Swaps in a minibinder against a Bacteroidota acetyltransferase

The target was an acetyltransferase from Bacteroidota, possibly a single domain of the full protein. Its site combined loops, strands and short helices, with exposed aromatic side chains lying near acidic ones.

Target sequence: MNPKVKWPVHFTSKVLAPENIKKGILCDPGDNFNNYIQANNGIIFGSNIELGPGVSIISSNHKNDNLRKHTKGKSITIGNNVWIGANSTVLPEVSIGNNVIIGANSLVNKDIPSNSVAVGNPCKVIKQKEPYTEDLSAIIFNKKLPKKFYDF

Starting binder, 89 residues: DEIEEQALKQVDKMIDYIEFIYEIYKENNKDKPLEALKEMLSILKEAIEKFNKTKTKSAFNDLDEKYRKVRRKLLKVKLGEDIDDFFDF

Modelled complex:
Amino acid sequence: MNPKVKWPVHFTSKVLAPENIKKGILCDPGDNFNNYIQANNGIIFGSNIELGPGVSIISSNHKNDNLRKHTKGKSITIGNNVWIGANSTVLPEVSIGNNVIIGANSLVNKDIPSNSVAVGNPCKVIKQKEPYTEDLSAIIFNKKLPKKFYDF
Amino acid sequence: DEIEEQALKQVDKMIDYIEFIYEIYKENNKDKPLEALKEMLSILKEAIEKFNKTKTKSAFNDLDEKYRKVRRKLLKVKLGEDIDDFFDF
């Protein structure tokens, strides 16, 4: 169970160190089944984020000389309008831009630029996305949200 | 039952989310996805009503299945692409 998380998390998912997560609206990390969200070094999400089932986002590794400790490093950042396909893993210190689709079963070990479709292990950009003409997150972000969407 | 309570909260949040998106598209004269959003709401509301009426494991499993299917349909509305053509789920 995920007792300190202020947003709905699927009962099969785990969110570790949720206090180190910053996120926008329409973003509830772990709300799909079998997500593993480890925010020891911080994870910064934008708005309008979808994590497929089985996605892992891992912000730190174990230290080689003490497997009970984690490395220090910069936060993972994920921009606006990002979908990460089923069973993909995002590794420490990765930055994913805006308007990105990560295909299923991908290992994201390098930064992914905005407006991209990327797949594979290791994950590589396979095509450019056209910038969407309407930014749902921007439309929603500029409106006063109903109280029920606040985390509490 | 904490598992059932959490699942119901997730479905309720999904319904609220779809209603919010519906109103945004309606307010901005973006009519294209409105029928799909209405269908998604109907699917989830019917599944919740069935579970609340019967309280069976079968009705809970049906609710969970419907929730996952609606998530996939909603993703297509949000991203505007047929994800099934490119990716395994």

The binder's first helix ran from the target's Phe11 to its Phe149, while its third helix and tail covered the target's Asp31, Glu50 and Trp83. All structures and binding changes here were predicted by computer, and none was measured at the bench. Each mutant was compared with the reference, the best design up to that point. Swaps always refer to the binder, and the residues named as contact partners belong to the target.

R71M replaced a third-helix arginine that formed salt bridges with Asp31 and Glu50, hydrogen-bonded to the Asp31 backbone and lay against Asn32. Predicted binding was unchanged, and the starting design remained the reference. Methionine rested against all three residues, so its packing may have offset the lost charge pairs.

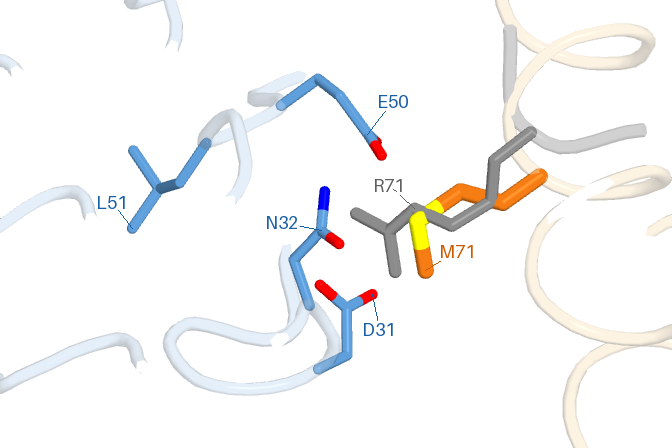
R71M beside the target's Asp31, Asn32 and Glu50, with the old side chain gray, the new one orange and target residues blue. The close-ups each come from a single predicted structure, whose polar contacts are dashed; the text follows the consensus of the predictions, so the two can differ.

A7L enlarged a first-helix alanine that had no steady partner. Predicted binding improved, and this mutant became the reference. Leucine only grazed His10, but binder Lys9 now met Pro8 and binder Gln10 hydrogen-bonded to the His10 backbone. The larger side chain may have helped seat this end of the helix.

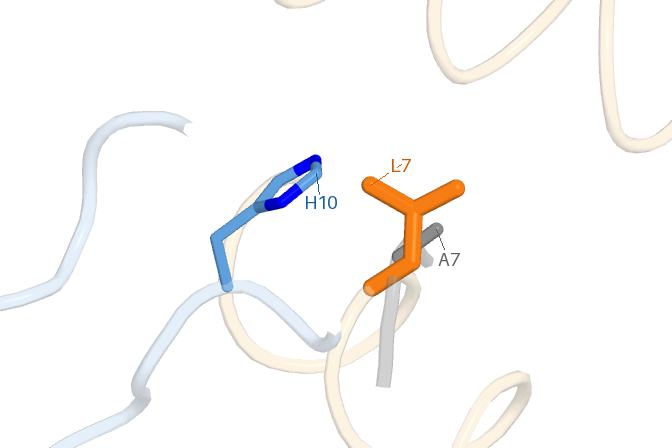
A7L near the target's His10.

E27Q removed the charge from a first-helix glutamate paired with Lys143. The mutant was about as likely to bind, by the model, and was set aside. Glutamine hardly reached the lysine, suggesting that the salt bridge had contributed little.

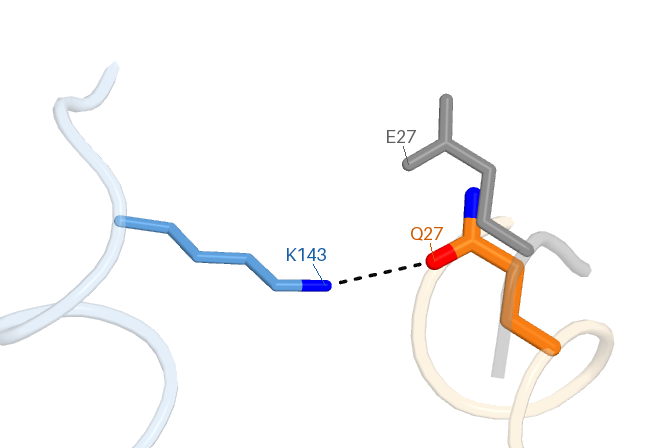
E27Q near the target's Lys143.

K13T and R71S were made together. Binder Lys13, in the first helix, lay against Pro8 and Phe149 and paired with Asp28, while binder Arg71 bridged Asp31 and Glu50. Predicted binding was sharply reduced, and both swaps were dropped. The model could no longer place the binder with confidence. Shortening two positive side chains that faced acidic residues probably cost both reach and charge pairing, though the share of each swap was unknown.

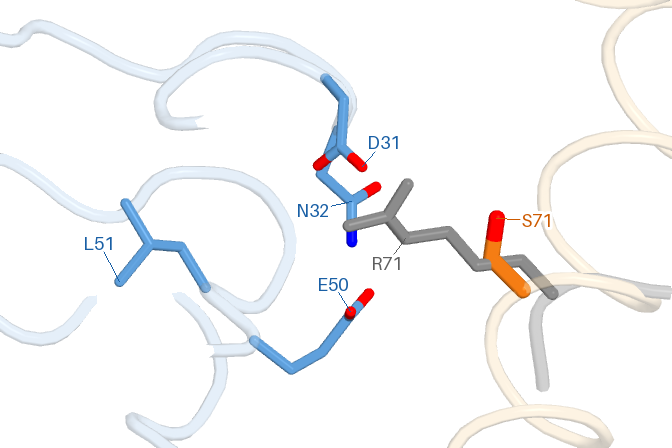
R71S, one of the paired swaps, with the target's Asp31, Asn32 and Glu50.

I24P put proline into the first helix, where isoleucine had rested on Ile139. This was expected to enhance affinity, and it was carried forward. Proline had no steady partner. Binder Asp12 gained a salt bridge to Lys148, while binder Phe20 left Ile140 and binder Glu27 left Lys143. Proline tends to bend or end a helix and might have adjusted its fit, but the contacts gave no clear explanation.

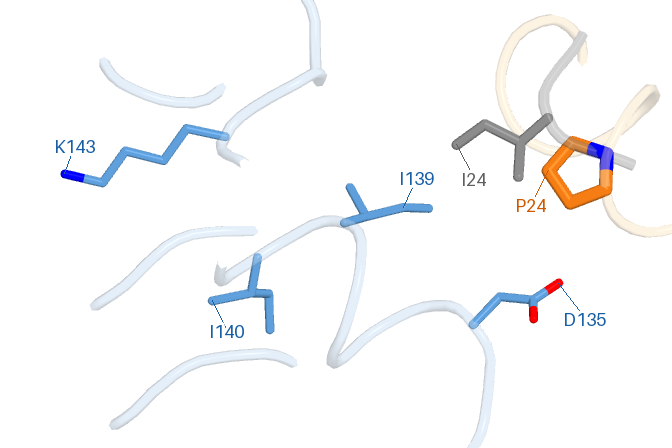
I24P with the target's Ile139, Ile140 and Lys143.

K30F changed a loop lysine that had paired with Glu134 in the starting design but by now touched nothing consistently. The mutant was less likely to bind, by the model, and was discarded. Phenylalanine found no partner either, although binder Ile21 reached Ile140. The contacts did not account for the decline.

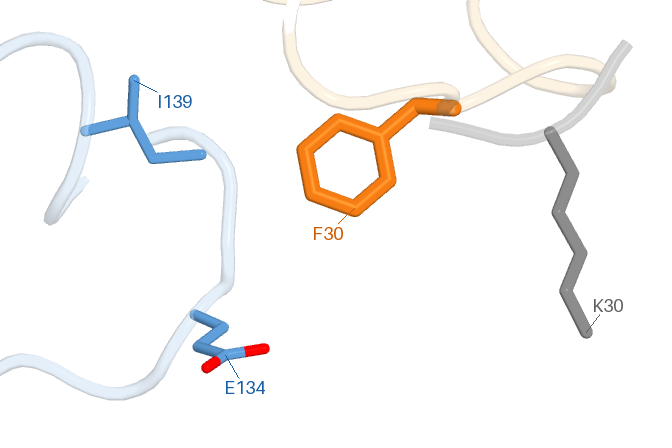
K30F near the target's Glu134 and Ile139.

F20L shrank a first-helix phenylalanine nestled against Lys144, Leu145 and Pro146. Predicted binding fell steeply, so phenylalanine stayed. Leucine touched Leu145 and Phe149, but the binder shifted, and its Lys9, Asp12 and Lys13 lost their respective contacts with Pro8, Lys148 and Phe149. The broad ring probably held the helix in place in a way that a smaller, branched side chain could not.

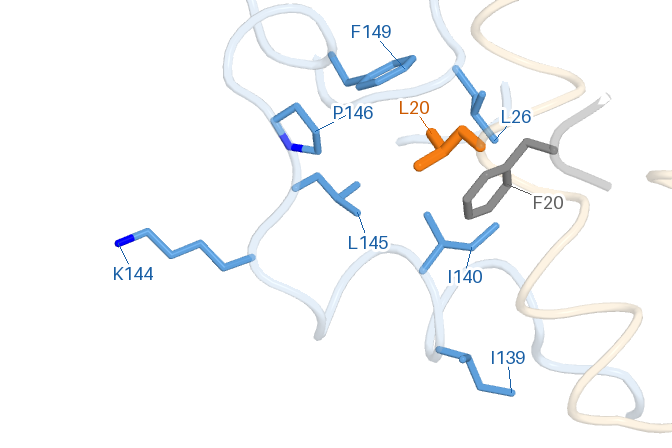
F20L among the target's Lys144, Leu145, Pro146 and Phe149.

R71K returned to the arginine that lay against Asn32 and bridged Asp31 and Glu50. Predicted binding improved, making this the new reference. Lysine kept both salt bridges and the packing, though not the backbone hydrogen bond, and binder Ile21 and Lys78 both reached Leu136. Since neutral methionine had been tolerated here, the gain perhaps came from combining a slender chain with a positive tip.

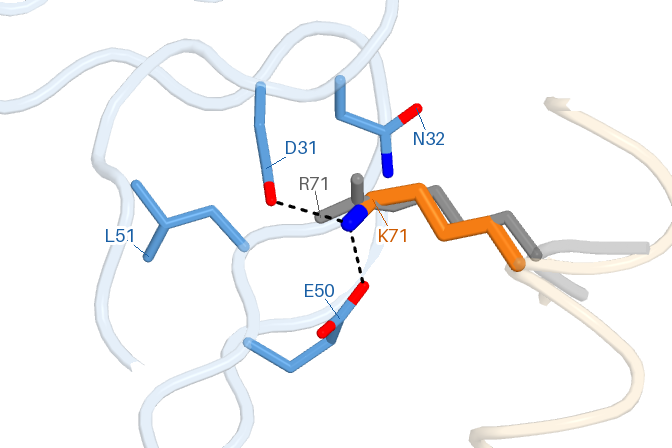
R71K with the target's Asp31, Asn32 and Glu50.

F87M altered a tail phenylalanine lying on Trp83, Ile101 and Gly103. Predicted binding held level, and the swap was not kept. Methionine stayed on Trp83 and moved toward Ile84 and Gly85, so this surface seemed to accept a flexible hydrophobic chain as readily as a ring.

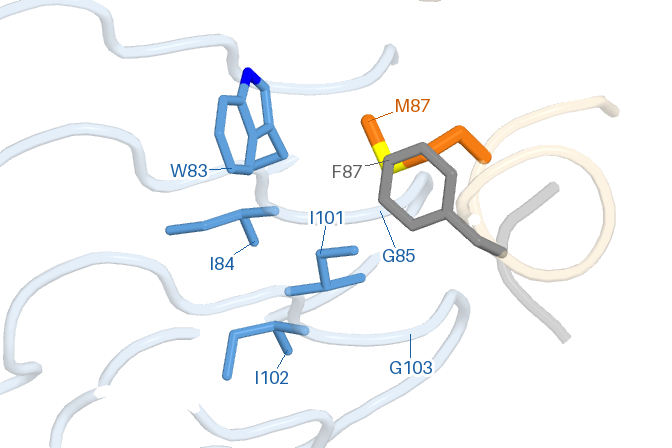
F87M with the target's Trp83, Gly85, Ile101 and Gly103.

F86Y added a hydroxyl to the neighboring tail phenylalanine, which only brushed Ala104 and Val119. Expected affinity was unchanged, as was the reference. Tyrosine settled on Val117 and Ile126, but binder Asp12 lost Lys148 and binder Ile21 lost Leu136, possibly cancelling any benefit.

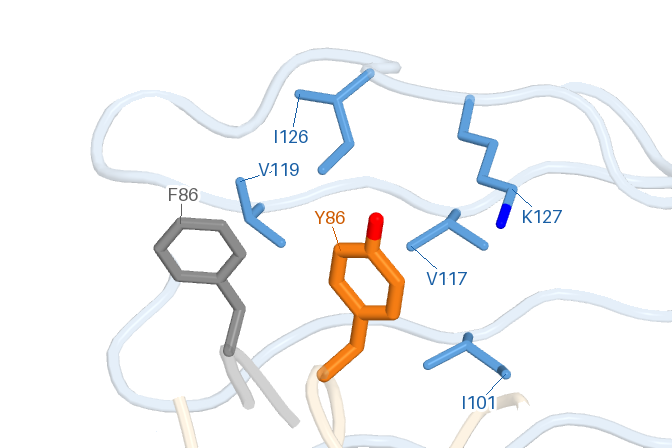
F86Y near the target's Val117, Val119 and Ile126.

Q10V and L79F came as a pair. Binder Gln10, in the first helix, touched Pro8 and His10 and hydrogen-bonded to the backbones of His10 and Asp31. Binder Leu79, in the third helix, touched only Trp83. The double mutant was more likely to bind, by the model, and both swaps entered the reference. The binder shifted, with valine fitting against Pro8, Val9, His10 and Asp31, and phenylalanine spreading over Asn48, Glu50, Asn81, Val82 and Trp83. Broader packing plausibly outweighed the lost hydrogen bonds, but neither swap was tested alone.

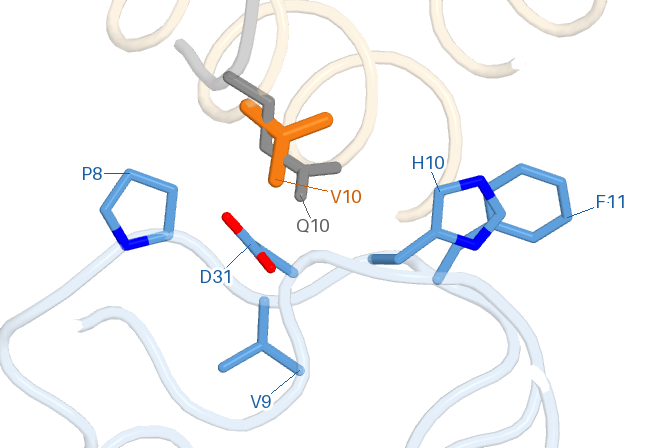
Q10V, one of the paired swaps, with the target's Pro8, Val9, His10 and Asp31.

K78R changed a third-helix lysine that paired with Glu50 and hydrogen-bonded to Asn48 and Ile49. Predicted binding stayed about the same, and lysine was retained. Arginine preserved those links, added a hydrogen bond to the Leu26 backbone and touched Leu136, while binder Lys13 lost a salt bridge to Asp151. Either positive side chain appeared to suit the position.

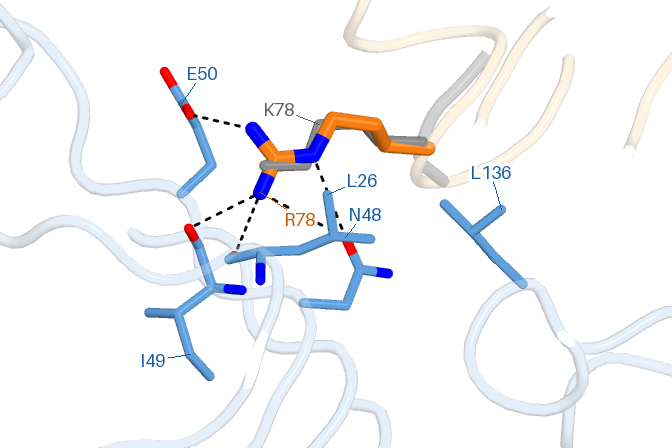
K78R with the target's Leu26, Asn48, Ile49, Glu50 and Leu136.

I3K and Y17K placed two lysines in the first helix. Binder Ile3 had rested on Phe11, and binder Tyr17 had touched Leu26 and Phe149 and hydrogen-bonded to Asp28. Together they left expected affinity unchanged, and neither was adopted. The new Lys3 still lay on Phe11, while the new Lys17 kept Leu26 and formed salt bridges with Asp28 and Asp31. These charge pairs may have made up for the missing ring.

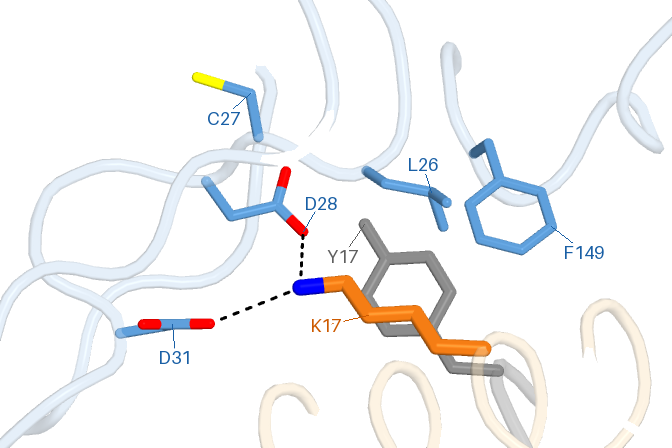
Y17K, one of the paired swaps, with the target's Leu26, Asp28, Asp31 and Phe149.

Q6N shortened a first-helix glutamine lying against Phe11. The model rated binding about equally likely, so the reference stood. Asparagine reached the same ring, suggesting that the extra length was unnecessary.

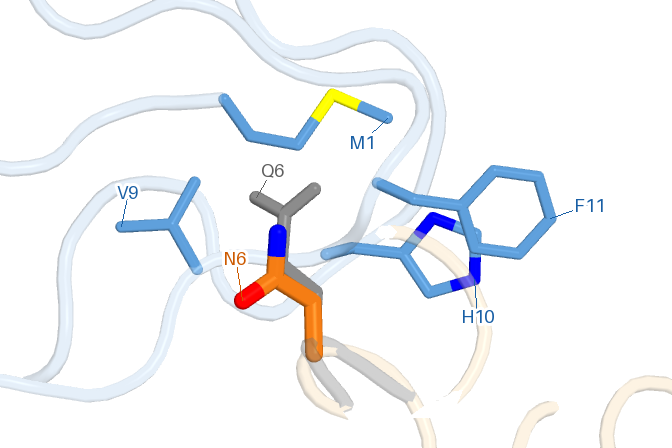
Q6N beside the target's Phe11.

D64N neutralized a third-helix aspartate that hydrogen-bonded to His10 and touched Phe11. Predicted binding was unaffected, and the swap was left out. Asparagine kept both contacts and added Phe33. The hydrogen bond apparently did not need a negative charge.

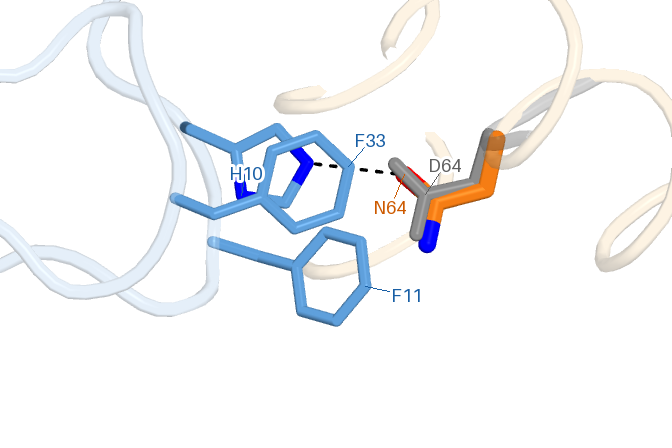
D64N with the target's His10, Phe11 and Phe33.

I3K was then made alone, again replacing the isoleucine on Phe11. It brought no change in predicted binding and was not kept. Lysine still met the ring, probably through the hydrocarbon part of its chain. This suggested that the earlier double mutant had not concealed large opposing effects.

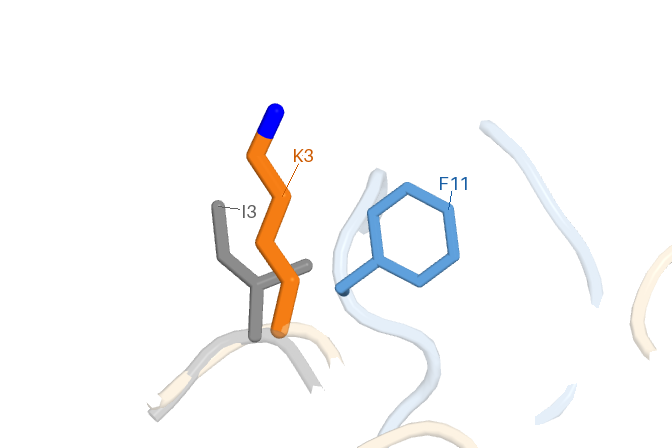
I3K beside the target's Phe11.

Q6R lengthened and charged the glutamine resting on Phe11. Expected affinity was much the same, and glutamine remained. Arginine kept that contact and hydrogen-bonded to the backbones of Val9, His10 and Ser13. At this edge of the interface, the new bonds may have done little more than replace bonds to water.

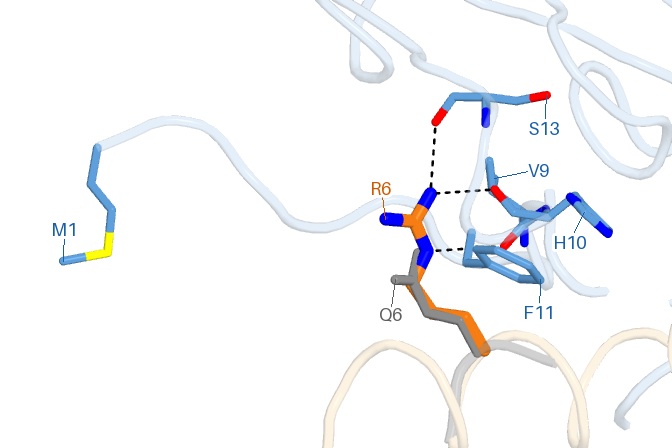
Q6R with the target's Val9, His10, Phe11 and Ser13.

The best design carried A7L, Q10V, I24P, R71K and L79F. Its predicted binding was greatly improved over the start, and its interface was modelled with confidence.

Final binder: DEIEEQLLKVVDKMIDYIEFIYEPYKENNKDKPLEALKEMLSILKEAIEKFNKTKTKSAFNDLDEKYRKVKRKLLKVKFGEDIDDFFDF

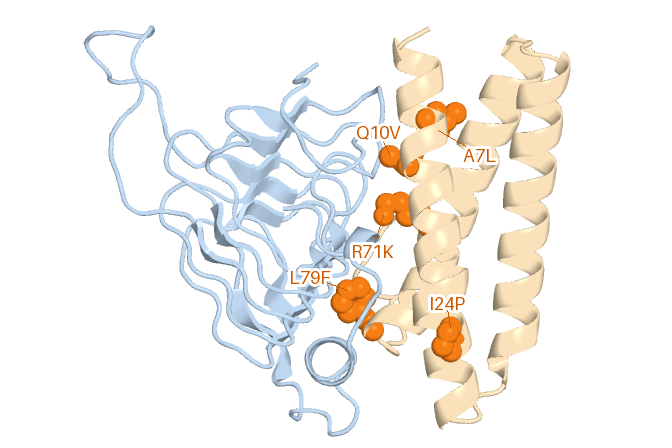
The final complex, with the target pale blue, the binder pale orange and side chains that differ from the start as orange spheres.

The predictions favored hydrophobic packing at both ends of the first helix. That meant leucine at binder position 7, near the target's His10 and Phe11, and above all phenylalanine at 20, which ended up against the target's Lys148 and Phe149. Valine at 10, by the target's Pro8, and phenylalanine at 79, over its Trp83, were favored as a pair. The acidic patch of Asp28, Asp31 and Glu50 was met by binder lysines at 13, 71 and 78, with lysine preferred over arginine and methionine at 71. Proline at 24 was also favored, for unclear reasons.

Binder positions 3, 6, 17, 27, 64, 78, 86 and 87 accepted the alternatives tried, and extra contacts there brought no predicted gain. The changes to avoid, by the model, were shrinking the ring at 20 to leucine, putting short neutral side chains at 13 and 71 together, and placing phenylalanine at loop position 30, where it had nothing to pack against.